# Fitting a helical minibinder to an FCP1 homology domain

The binder covers a mostly helical patch of an FCP1 homology domain-containing protein, where aromatic and aliphatic side chains lie among acidic and basic ones. Its first two helices face this surface, while the third stays away. All structures here are models, and every gain, loss or tie in binding is a computed judgment rather than a measurement.

Target sequence: MIKVLLFDLSRTLLFPKDINYKGELNKLHKELSTSANYNFLDHFYLDEEILIYLSDFKNKCNLCIFTSGSIQNAPEIRSRLDEVFERIYSAEEIGFGKKDMESYKFITEDLKVEPREILFVDDSVDNVDTAKSAGLNAITYTSFIKLKEDLEAVLPSN

Starting binder: DRDIERFYRRYRESSRRFRDRMKELRASGGDSDLVEFIRRIMFLLYRLRREARGFTPEELDAIFEYVDRIEEKVEEYIEREERQ

The two are predicted to dock like this:
């Protein structure tokens, strides 16, 4: 039984406004943060449809984020993320990357659940494969429609 | 404040060194008990970091001192085993 939904942030919940930007959101955020003229919301947006949908699952399971860096700390988004997610993990803070099984073991132990009780959602197939190798359930995020189908298959309504 | 930010910086540096040592030990077929000990230290330090705001500056400094001593002992142990 799934007790935890563990979501990637970048390109799963938080997106670049420039659809042609193919780089890392954490890196871009870090680079732009050295400028006094940086406006976070000119570059990034949270997908509110996903967040509203996920909020309906709070009575069924624990909602958590596993991100790579520090973009989750931007004041423009942090309060909204804290409203939806009970805990936010960062690979940078844990010390193991998302392609290292140790990060998933850390998170599993911190949450005091079994690996199979976590469903990990990430847009990177490599990250999903790593989570599976650590014993987690995991799916690749491709679209909100597909996410809804996948979650309803795993977390059926009462 | 400056004390908590200094602690976070020290934590990141120590965590990186422990992780790198773990990976080196695994790659060389090193002592699996030592690898597990380092992993447990990193996990406890991560949880301690999360609670860092509940400590006084003196307590944070003491934590840094213990972390440094643990790392020194780990390195001494590795050097001893490599000379065998």

Each round makes its swaps in the parent sequence, the best binder so far.

## Round 1

Helix 2 receives F to Y at position 43 and R to A at position 47, and predicted affinity falls. Y43 keeps the phenylalanine's packing against target F106, E109 and D110 and adds a hydrogen bond to D110. Alanine, however, cannot replace the salt bridge from R47 to D110. That loss may outweigh both the new bond and the removal of a positive charge near target K112.

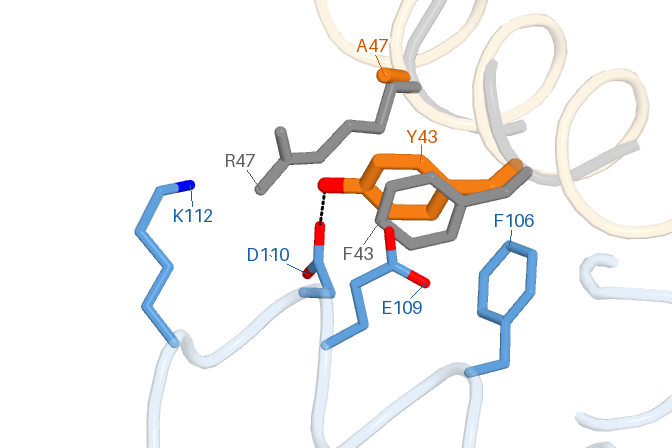
F to Y at position 43 and R to A at 47 beside target F106, E109, D110 and K112, with old side chains gray, new ones orange and target residues blue. Each close-up shows one of several predicted models, with close polar atoms joined by dashes; some don't hold up in repeat predictions, and the text doesn't count them.

## Round 2

In helix 1, S to M at position 15 and K to L at position 23 are predicted to be harmless, though no improvement. M15 only grazes the target, as serine did. L23 gives up a salt bridge to target D100, while binder R39 gains one to target E102 and binder Y11 settles against target E93. These changes may cancel, and the parent sequence stays.

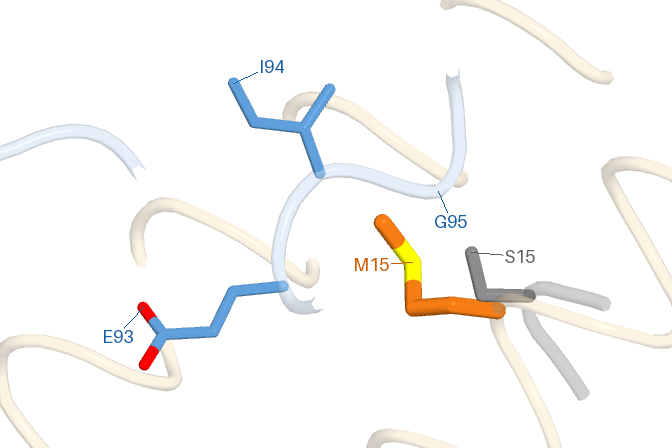
S to M at position 15, near target E93, I94 and G95.

## Round 3

S to G at position 15 and F to W at position 43 come out behind in the prediction. W43 still lies against target F106 and E109 but leaves D110, and binder R47 loses its salt bridge there. The larger ring may crowd its neighbor. Glycine, which has no steady target contact, could also loosen helix 1.

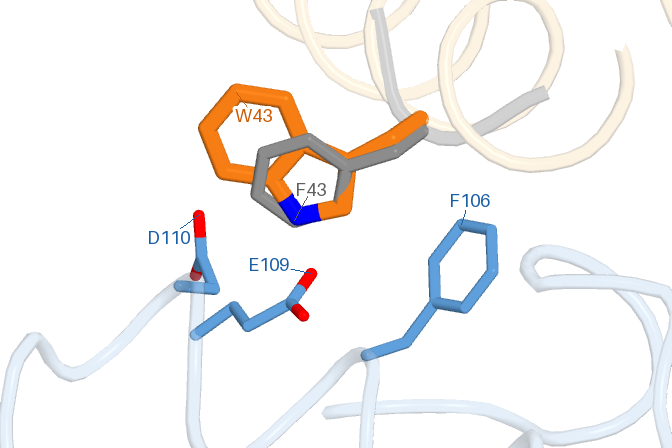
F to W at position 43, with target F106, E109 and D110.

## Round 4

M to Y at position 22, in helix 1, and R to F at position 39, in helix 2, are predicted to improve binding. Y22 keeps methionine's packing on target F96 and E102 and adds a hydrogen bond to E102. R39 touched E102 and paired with E109, whereas F39 gives up that pairing to spread across target F96, E102, K105 and F106. Binder E36 also gains a salt bridge to K105.

A ring plausibly suits this spot because it can cover both phenylalanines and the carbon stems of the charged residues. Neither swap can take sole credit, and both enter the parent sequence.

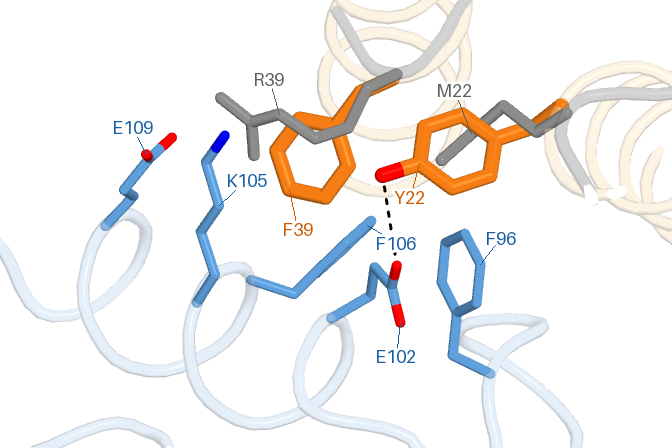
R to F at position 39 and M to Y at 22, among target F96, E102, K105, F106 and E109.

## Round 5

With R to F at position 49, in helix 2, and E to Q at position 75, in helix 3, predicted affinity holds steady. F49 still rests on target E93 but cannot form arginine's salt bridge, and binder M42 gains contact with target F106. Position 75 is off the interface. The bridge appears dispensable here, but the parent sequence is retained.

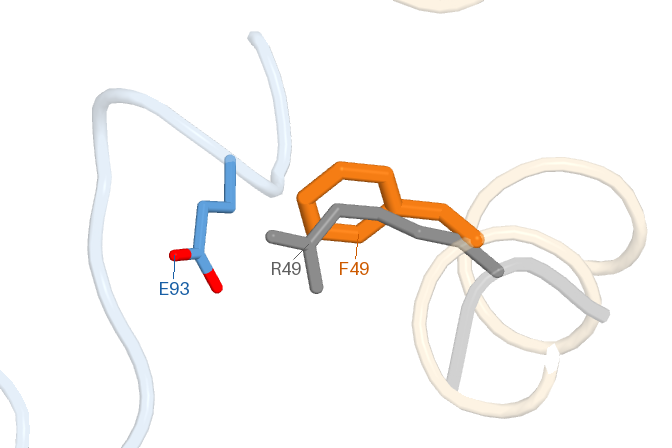
R to F at position 49, beside target E93.

## Round 6

The predicted effect of I to L at position 4 and R to K at position 10 is neutral. Both are conservative swaps in helix 1, with no lasting target contact before or after. Neither is kept.

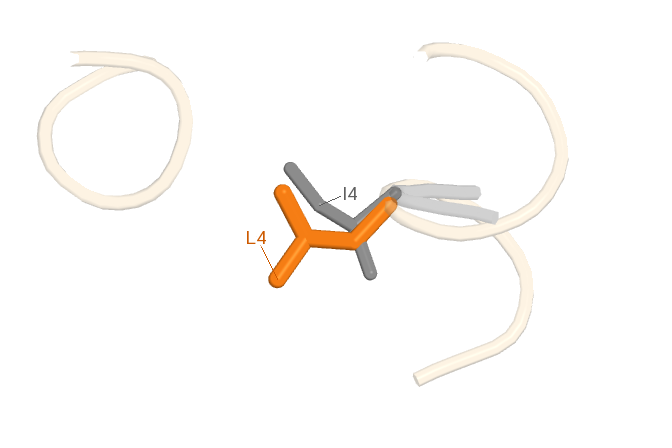
I to L at position 4, with no target residue near enough to draw.

## Round 7

Helix 2 takes F to V at position 39 and Y to E at position 46, and predicted affinity falls sharply. The shorter V39 still reaches target F96 and E102, but not K105 or F106. Y46 lay across target Y89, E93, I94 and F106. E46 loses Y89 and brings a negative charge close to E93. Binder K23 also loses its bridge to target D100. Reduced nonpolar cover and charge repulsion probably both contribute.

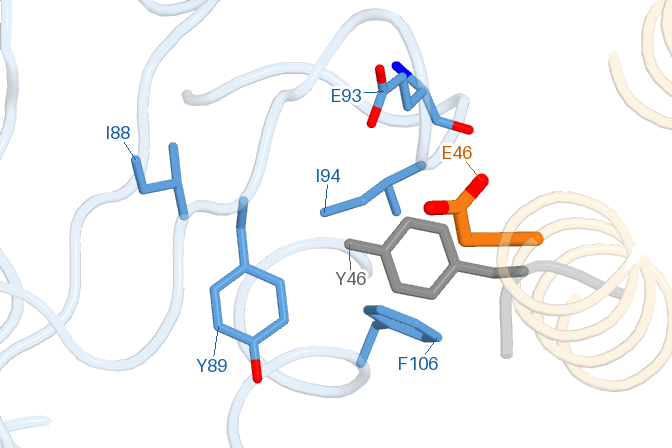
Y to E at position 46, with target I88, Y89, E93, I94 and F106.

## Round 8

Y to W at position 11, E to D at position 36 and R to D at position 50 are predicted to be very harmful. In helix 1, W11 lacks tyrosine's hydrogen bond to the backbone of target E93. In helix 2, the shorter D36 loses the salt bridge to target K105. D50 turns an uneasy closeness to target R87 into a salt bridge, but abandons the one to D110.

Binder contacts from K23 to target D100 and from F39 to target F96 also vanish. One new charge pair seems unable to repay so many losses.

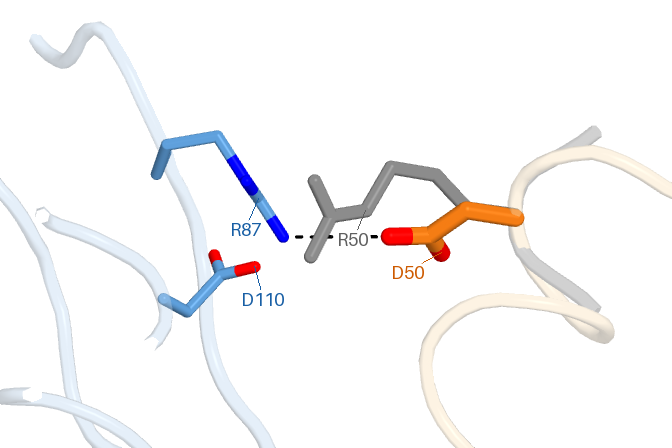
R to D at position 50, with target R87 and D110.

## Round 9

D to S at position 1, R to K at position 10 and E to Q at position 59 come out level in the prediction. These sit at the chain's start, in helix 1 and in helix 3, and none engages the target in either form. The parent sequence stands.

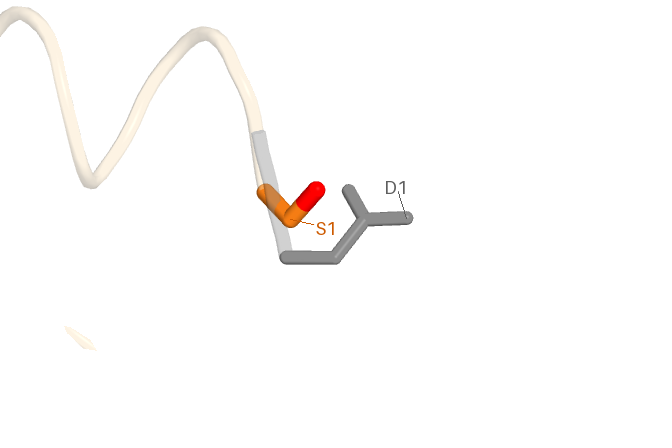
D to S at position 1, with no target residue close enough to show.

## Round 10

R to L at position 19, F to A at position 43 and Y to R at position 46 are predicted to impair binding severely. The variant cannot be placed reliably on the target, so its contacts are unknown. In the parent sequence, R19 hydrogen-bonds to the backbone of target G95 and leans on F96, while F43 and Y46 both cover target F106. Removing these supports from both helices at once probably leaves too little to hold the binder.

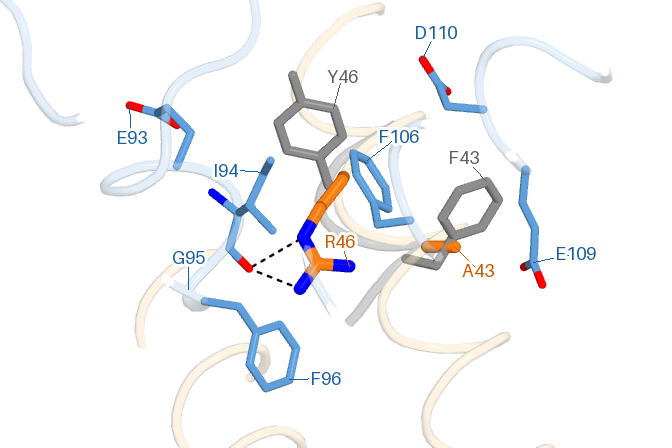
Y to R at position 46 and F to A at 43, with target residues including I94, F96, F106 and D110.

## Round 11

For S to N at position 15 and F to S at position 39, the predicted effect is negative. N15 gains a hydrogen bond to the backbone of target I94, though binder R19 loses its own to G95. S39 merely brushes target F106, leaving F96, E102 and K105. As with valine, a smaller residue at 39 seems to leave useful surface uncovered.

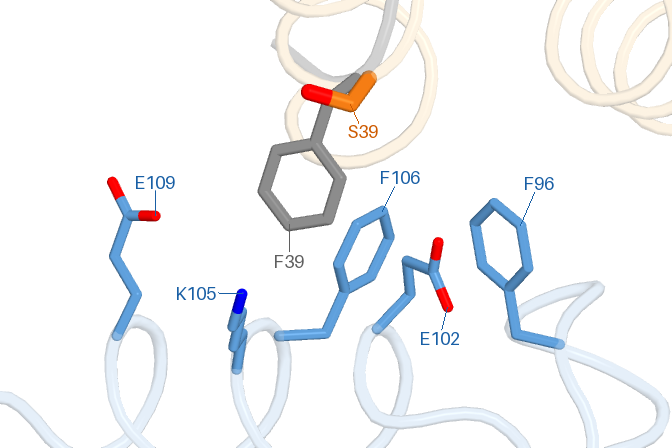
F to S at position 39, with target F96, E102, K105, F106 and E109.

## Round 12

K to F at position 23, F to L at position 43 and K to L at position 73 come out ahead in the prediction. F23 trades the salt bridge to target D100 for packing across F96, D100 and E102. L43 keeps target F106 and D110 but releases E109, whose backbone now accepts a hydrogen bond from binder R47. Position 73, in helix 3, stays clear of the target.

Another ring on F96 and more room for R47 are both plausible explanations. All three swaps join the parent sequence.

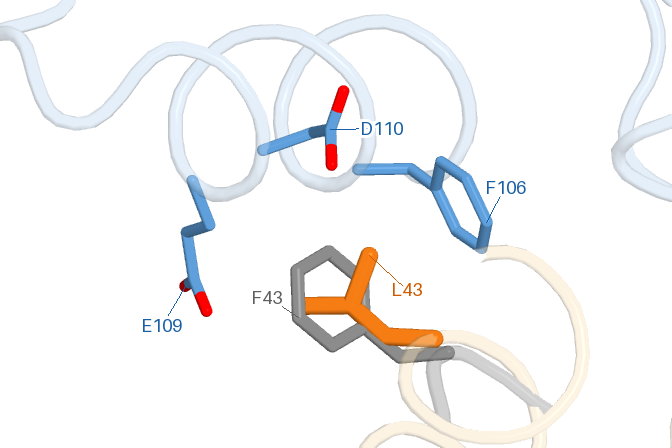
F to L at position 43, beside target F106, E109 and D110.

## Round 13

Y to D at position 11 and R to K at position 47 are predicted to be harmful. D11 loses the hydrogen bond to the backbone of target E93, although binder R49 picks one up. R47 bonded to the backbones of target E109 and D110 and formed a salt bridge with D110, which K47 hardly reaches. Packing by binder F23, L43 and Y46 also thins. Charge alone may not replace arginine's reach and branched hydrogen-bonding tip.

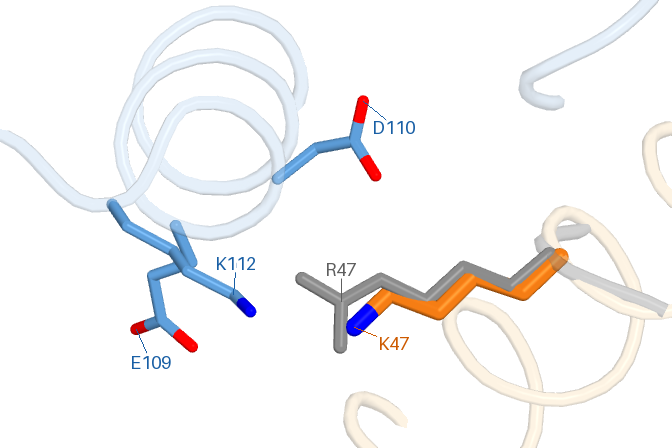
R to K at position 47, with target E109, D110 and K112.

## Round 14

After L to M at position 43 and R to H at position 47, predicted affinity falls. M43 keeps leucine's contacts and adds target E109. The shorter, usually uncharged H47 hydrogen-bonds to target D110 but loses the salt bridge and backbone bonds. Binder R19 also loses its bond to target G95. Arginine again seems hard to replace, although it is never swapped alone.

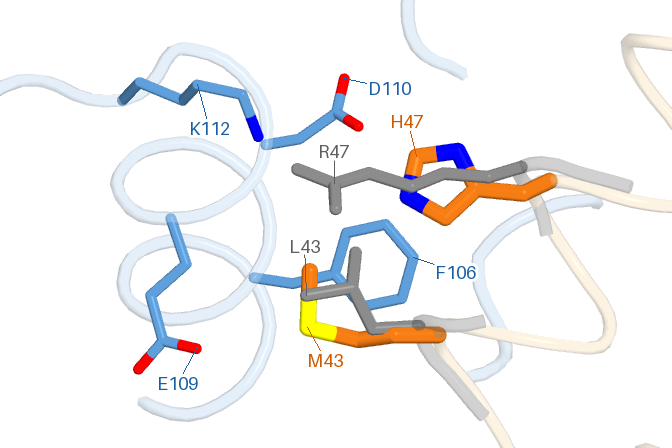
L to M at position 43 and R to H at 47, with target F106, E109, D110 and K112.

## Round 15

In helix 1, S to V at position 15 and R to F at position 17 are predicted to be helpful. V15 skims target I94 and G95, as serine did, and also E93. Position 17 has no stable target contact either way, and binder M42 gains packing on target G95. These small changes do not clearly explain the gain. Both swaps are kept.

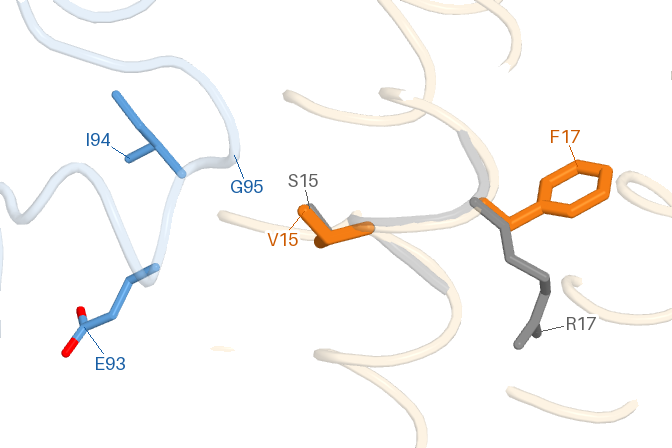
S to V at position 15 and R to F at 17, with target E93, I94 and G95.

## What the predictions favor

The best design combines the swaps from rounds 4, 12 and 15. It comes out far ahead of the start in the prediction, with a confidently modelled interface.

Final binder: DRDIERFYRRYRESVRFFRDRYFELRASGGDSDLVEFIFRIMLLLYRLRREARGFTPEELDAIFEYVDRIEELVEEYIEREERQ

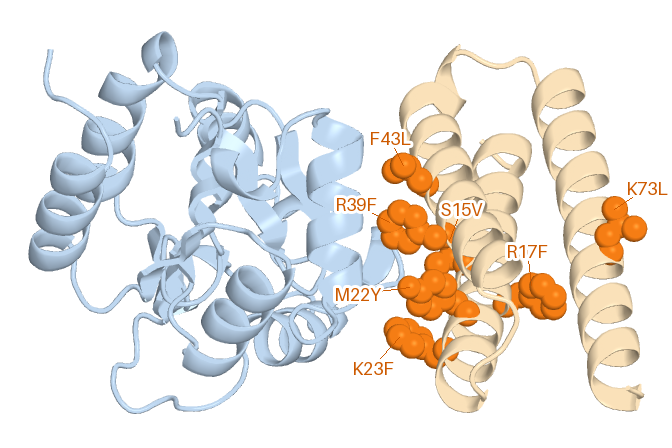
The final complex, with the target pale blue, the binder pale orange and side chains that differ from the start as orange spheres.

The predictions favor broad nonpolar cover over target F96 and F106. Aromatic binder residues at 22, 23 and 39 gather around F96, supported by M42, while F39, L43 and Y46 cover F106. Y46 also reaches target Y89 and I94. Leucine is enough at 43, and a small nonpolar residue fits at 15.

Around this center, the favored designs keep well-placed polar side chains. Binder R47 and R50 pair with target D110, R26 with E102, R40 with E109 and E36 with K105, while Y11 bonds to the backbone of E93. The salt bridges from positions 23 and 49 appear expendable.

Because swaps always come in groups, the cautions are inferences. The predictions argue against shrinking position 39, putting a charge at 46, reversing the charge at 50, and replacing Y11 or R47, even with a similar residue.